The target is the surface-adhesin protein E-like domain-containing protein from Acinetobacter.

Target sequence: MSRVFLALILCSVCSVQASEWEYLGETNEFKYELDKQAIRKVATGYSTVGNNVTQFWVKKVVINDLSKDGLGIGDHTKTLLHINCNADLLGFKTEIKYKGTRVIDSYTAPYVKMEPIVPDTIGSSLAKVICN

Starting nanobody, numbered sequentially along the chain: QVQLQESGGGLVQPGGSLRLSCAASGRTSGILAMSWFRQAPGKEREFVAVAQVIRGRTFYADSVQGRFTVSRDDAKNTVYLQMNSLKPEDTAVYYCAIGLDDDDSEEFEYWGQGTQVTVSS

The predicted pose of the binder on its target:
């Protein structure tokens, strides 16, 4: 048995994808994608025992217009969100801004403020995918 | 995975000072924020301070503004909390937390085990 064959097996196991972006939808200005590999149930520091909050990343890609933060077509942000599927609440935790592959800014909120999901919005579409 | 180790807690008189440290080890690439939280007996855990890694911004809870200072040593992956003018109301277990990008991490937030701070005469 060749050493190359054993190395390929180990590399396949070690090469589990860290992220896998799936199309969610778009507006006139942005394309939205979800990292299906990064959906996690978490306990938040702000919720009581027994709350099931789901954490996930959304990527927002500029497709038709320049954003105000110096982002152009093809640049993006990633947003870490918390959702409570039972209560229809959505909260913001972290936003990362990318110019190409370079991080140019990030912000992590001091606390996750959970707010009601408005029907027929991007938030309700996220709930349909995450909470299904 | 990341391990967080807090240190520097203890007993101090009102008006005194303490400096907490939290060292991150393991897979520390992509740290975006390093934070302090606290939990007093019978109360919910509350935010104290955060140091944002990109652009270096800091934010504080109103109750500690002007008395506490958060800072970082990037070379050591360490966040500090300088606590001055301590009050009995600052008595709590203090927790370090970090937030990561989703690049190659299995988890995106890690918490320390906490260090006790007691302000009492």

Nothing here is measured: the structures are predicted, and each effect is judged by a computed score for the interface.

## Trial 1

What does E106P+F108Y, in the binder's CDR3, do to the starting template?

Result: Predicted affinity falls. In the template, E106's backbone hydrogen-bonds to target R40, and F108 rests against target A38 and W57. The variant cannot be placed reliably, so its contacts offer no explanation.

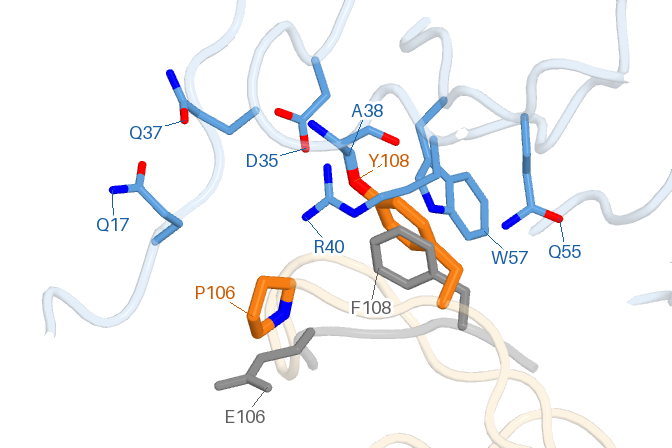
F108Y and E106P near target A38, R40 and W57, with old side chains gray, new ones orange and target residues blue. Here and below, any dashes link polar atoms that lie close in one sampled model; the discussion ignores those that don't recur across predictions.

## Trial 2

Neither binder A97 nor E107 touches the target consistently. How does A97M+E107Q fare?

Result: The pair is expected to hurt. M97 only grazes target K93, and Q107 finds no steady partner. Binder S105 gains a backbone hydrogen bond to target R40, but A33 and D102 lose contact with target T108 and W57, respectively, which may outweigh the gain.

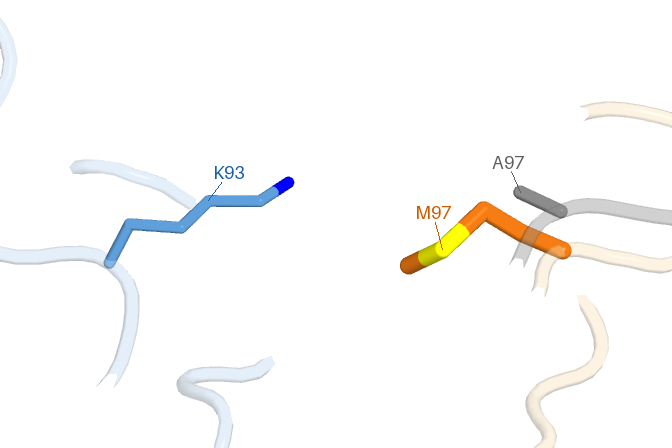
A97M beside target K93.

## Trial 3

What happens when a CDR2 replacement joins that pair, giving F59I+A97M+E107Q?

Result: Predicted affinity rises, and this becomes the template. Where F59 touched target Y107, I59 touches both Y107 and P110. M97 and Q107 brush target Y46 and R40, while binder L32 gains contact with target S106, and W111 with target Y46. Only F59I separates this from trial 2, so it earns the credit in this background, perhaps because a compact, branched side chain fits better.

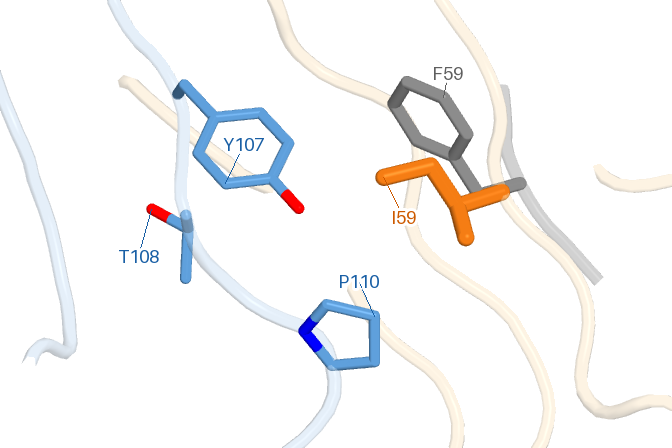
F59I beside target Y107, T108 and P110.

## Trial 4

How does I59Y+D101S+F108S compare with the template?

Result: Predicted affinity is far lower, and no dependable pose emerges. The replacements remove I59's side chain, D101's salt bridge to target K78 and hydrogen bond to target Y98, and the F108 ring against target A38 and W57. Two small serines plausibly cover this surface poorly, but the effects cannot be separated.

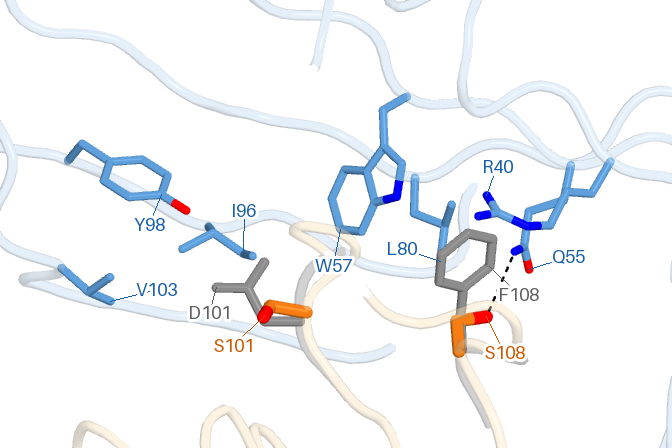
F108S and D101S near target W57, I96 and Y98.

## Trial 5

R55N+E106T makes two charged binder residues neutral. What follows?

Result: The variant is superior by the score and is carried forward. N55 hydrogen-bonds to target D105 in place of R55's salt bridge, and T106 keeps the backbone hydrogen bond to target R40. Neither charge appears essential, though these contacts do not explain the gain.

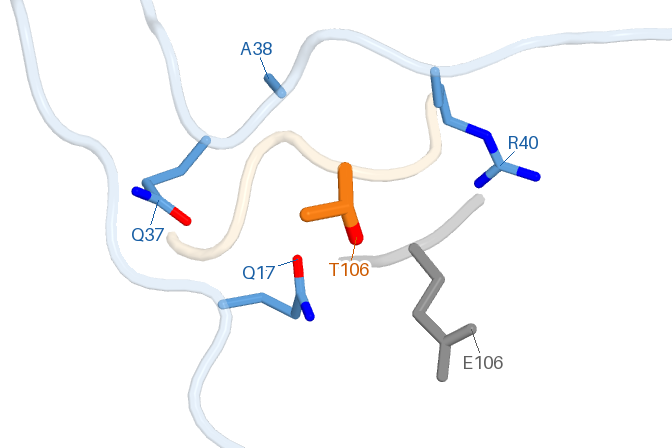
E106T near target Q37, A38 and R40.

## Trial 6

What is the effect of L32F+I59L, two hydrophobic replacements in CDR1 and CDR2?

Result: Predicted affinity falls sharply. F32 keeps contact with target I96, reaches target W57 and T94, and makes a backbone hydrogen bond to target S106. However, L59 holds target Y107 without P110, and binder A33 leaves target T108. The ring's extra contacts may come at the expense of the surrounding fit.

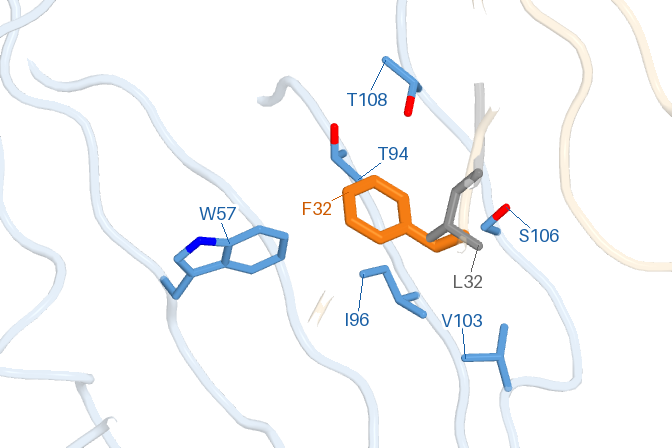
L32F among target W57, T94, I96 and S106.

## Trial 7

Which way does L32K+T106S move the prediction?

Result: It is far inferior by the score, with no trustworthy placement. The template's L32 lies against target I96 and S106, and a charged lysine probably suits that partly nonpolar patch badly. T106, whose backbone bonds to target R40, changes too, so lysine cannot take all the blame.

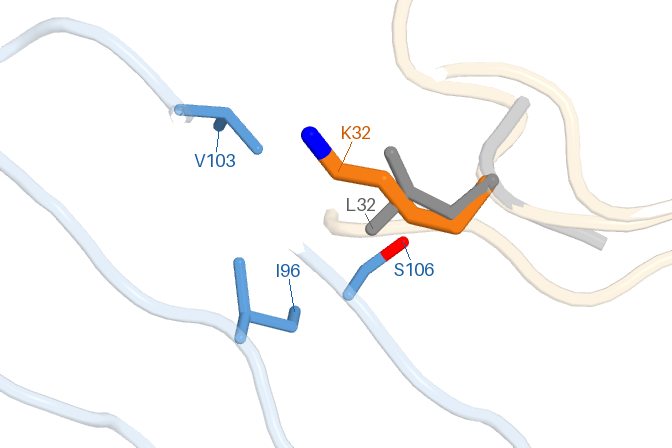
L32K, laid onto the template's pose, near target I96, V103 and S106.

## Trial 8

G99D+D101L moves a negative charge within CDR3. How does the design respond?

Result: Predicted affinity is higher, and both replacements enter the template. Unlike glycine, D99 engages the target, forming a salt bridge with its K93 and touching its T108. L101 trades the aspartate's contacts with target K78, I96 and Y98 for target W57, a natural partner for leucine. The pose shifts, bringing binder F37 and V50 onto target P110 and lifting L32 away. Either replacement could drive the gain.

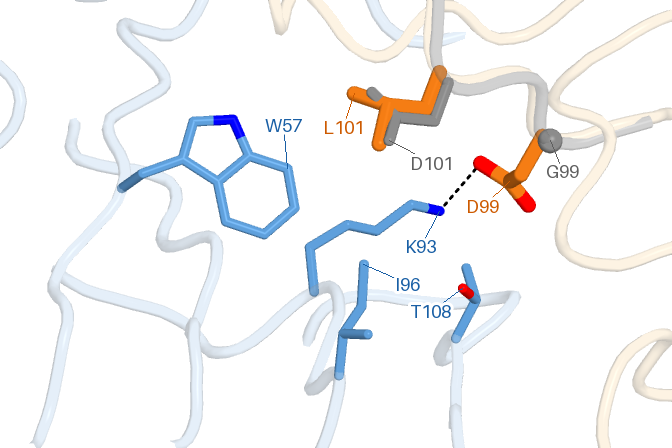
D101L and G99D near target W57, K93, I96 and T108, with the old binder laid onto the new pose.

## Trial 9

What does Q52M+I59F do in CDR2?

Result: It is expected to hurt considerably. M52 touches target Y107 and T108 but lacks glutamine's hydrogen bond to the T108 backbone. F59 reaches target P110, yet the binder shifts and its A33, F37 and V50 lose contacts. The missing hydrogen bond may help set the pose, although trial 3 also argues against phenylalanine at 59.

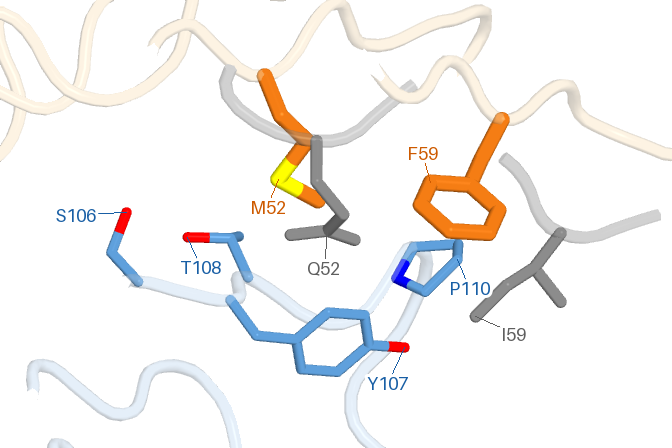
Q52M and I59F beside target Y107, T108 and P110.

## Trial 10

How does N55S+E109H, spanning CDR2 and CDR3, fare?

Result: Predicted affinity rises, making this the template. S55 gives up asparagine's hydrogen bonds and only skims target D105 and S106, while binder R57 gains a salt bridge to target D105. H109 exchanges glutamate's salt bridge with target K93 for a hydrogen bond, nestles against target T44 and Y46, and bonds to the T44 backbone. A ring that both packs and hydrogen-bonds plausibly suits this site, though its effect is not isolated.

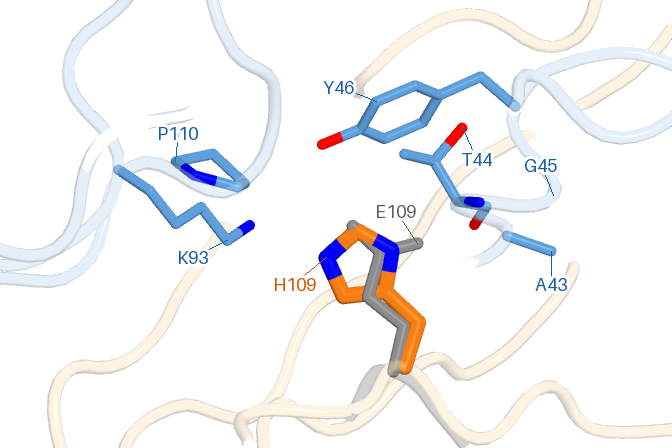
E109H among target T44, G45, Y46 and K93.

## Trial 11

What comes of T106D+H109L in CDR3?

Result: Predicted affinity is lower. D106 forms a salt bridge with target R40 where threonine made a hydrogen bond, but binder D104 loses its backbone bond to that arginine. L109 still touches target T44 and Y46, yet loses target K93 and histidine's hydrogen bonds. The new charge pair apparently does not cover these losses.

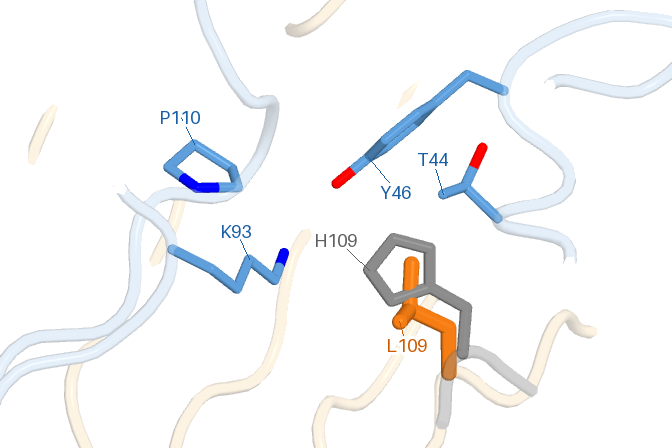
H109L near target T44, Y46 and K93.

## Trial 12

Is Q52M+Q107E expected to help or hurt?

Result: It is expected to hurt. By now, binder Q107 lies against target L80 and hydrogen-bonds to target T94 and, through backbone, Q55. E107 instead pairs with target R40, and M52 again lacks the bond to target T108. The pose shifts and binder A33, F37 and R45 lose contacts, suggesting that one or both glutamines help position the binder.

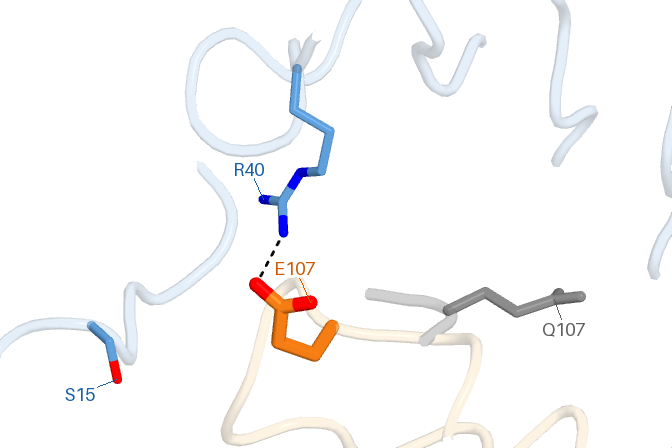
Q107E near target S15 and R40, with the old binder laid onto the new pose.

## Trial 13

What if Q107E+H109E restores two of the starting glutamates?

Result: The variant is inferior by the score. E107 and E109 form salt bridges with target R40 and K93, respectively, but the former contacts with target Q55, L80, T94 and T44 go. As the binder shifts, its F37 and V50 leave target P110. Charge pairing seems to be worth less here than the fit of the neutral residues.

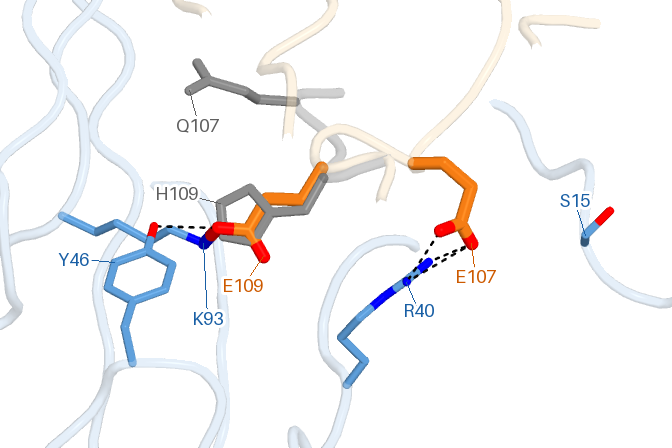
H109E and Q107E near target R40, Y46 and K93, with the old binder laid onto the new pose.

## Trial 14

S55K+D99Y enlarges two binder side chains. What is the outcome?

Result: Predicted affinity falls steeply, and the pose is uncertain. S55 has little contact to lose, whereas tyrosine cannot reproduce D99's salt bridge to target K93 and may crowd target T108. That makes D99Y the likelier cause, without clearing S55K.

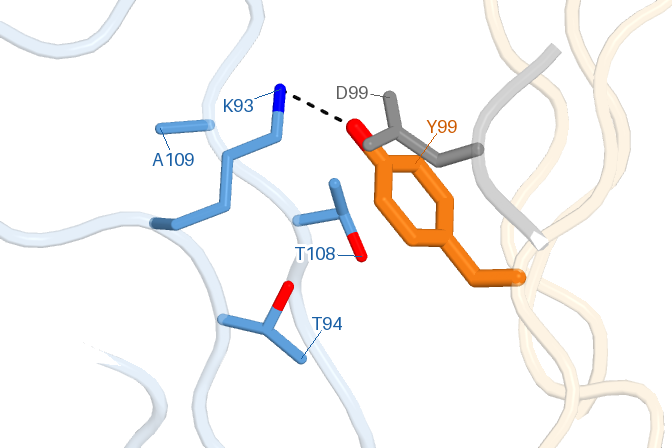
D99Y near target K93, T94 and T108.

## Trial 15

How does R57G+D99W+S105N compare?

Result: Predicted affinity is much lower, with no reliable pose to inspect. The template's salt bridges from R57 to target D105 and from D99 to target K93 both become impossible, which may explain the drop. Binder S105, which has a backbone hydrogen bond to target W57, also changes.

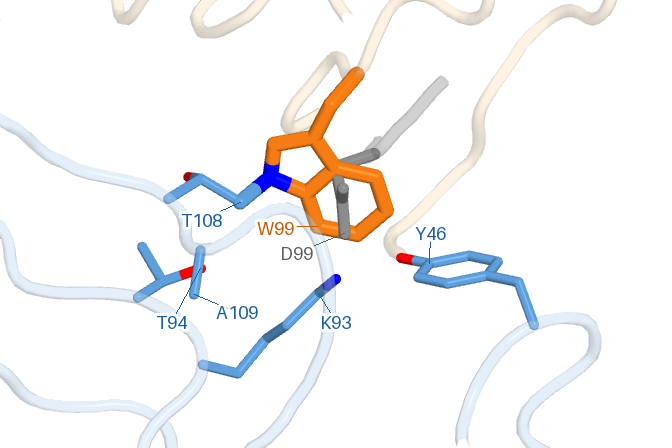
D99W near target Y46, K93 and T108.

## Trial 16

What does Q52L+I59F+S105P do to the template?

Result: The combination is expected to hurt greatly. L52 and F59 both touch target Y107, but leucine cannot make glutamine's bond to the target T108 backbone. P105 loses serine's backbone bond to target W57 and sits loosely near target D35, A38 and W57. The pose shifts, costing binder A33, F37 and R45 contacts, possibly because those hydrogen bonds held it in place.

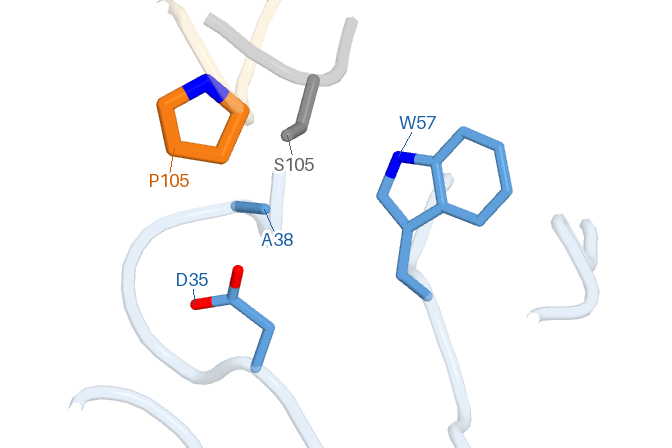
S105P beside target D35, A38 and W57.

## What the target wants

The best design comes from trial 10 and carries R55S+F59I+A97M+G99D+D101L+E106T+E107Q+E109H. Its predicted affinity is far higher than the starting design's, and its interface is modelled with confidence.

Final sequence: QVQLQESGGGLVQPGGSLRLSCAASGRTSGILAMSWFRQAPGKEREFVAVAQVISGRTIYADSVQGRFTVSRDDAKNTVYLQMNSLKPEDTAVYYCMIDLLDDDSTQFHYWGQGTQVTVSS

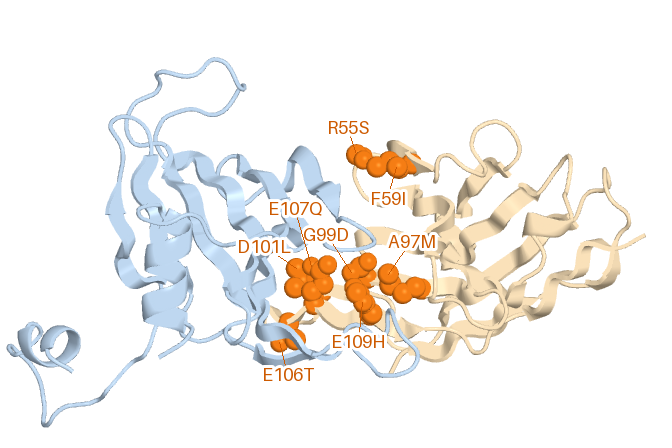
The whole final complex, with the target pale blue, the binder pale orange and side chains that differ from the start as orange spheres.

Along target V103 to Y111, the predictions favor nonpolar cover from binder A33, F37, F47, V50, I54, I59 and M97. They pair this with an amide at binder 52 for the target T108 backbone and a positive R57 for target D105. Isoleucine over phenylalanine at 59 is the only preference isolated by a single difference from a closely matched trial; the others are inferred from combinations.

In CDR3, they favor a small acid at 99 for target K93, leucine at 101 for target W57, and neutral hydrogen-bonding residues beyond: T106 for target R40, Q107 for target L80 and T94, and H109 for target T44, Y46 and K93. Binder framework residues R45 and W111 also hold the target's loop from T44 to Y46.

The predictions disfavor combinations with phenylalanine or lysine at binder 32, nonpolar residues at 52, aromatics at 59 or 99, or proline at 105 or 106. They also caution against adding salt bridges at the cost of existing packing and hydrogen bonds.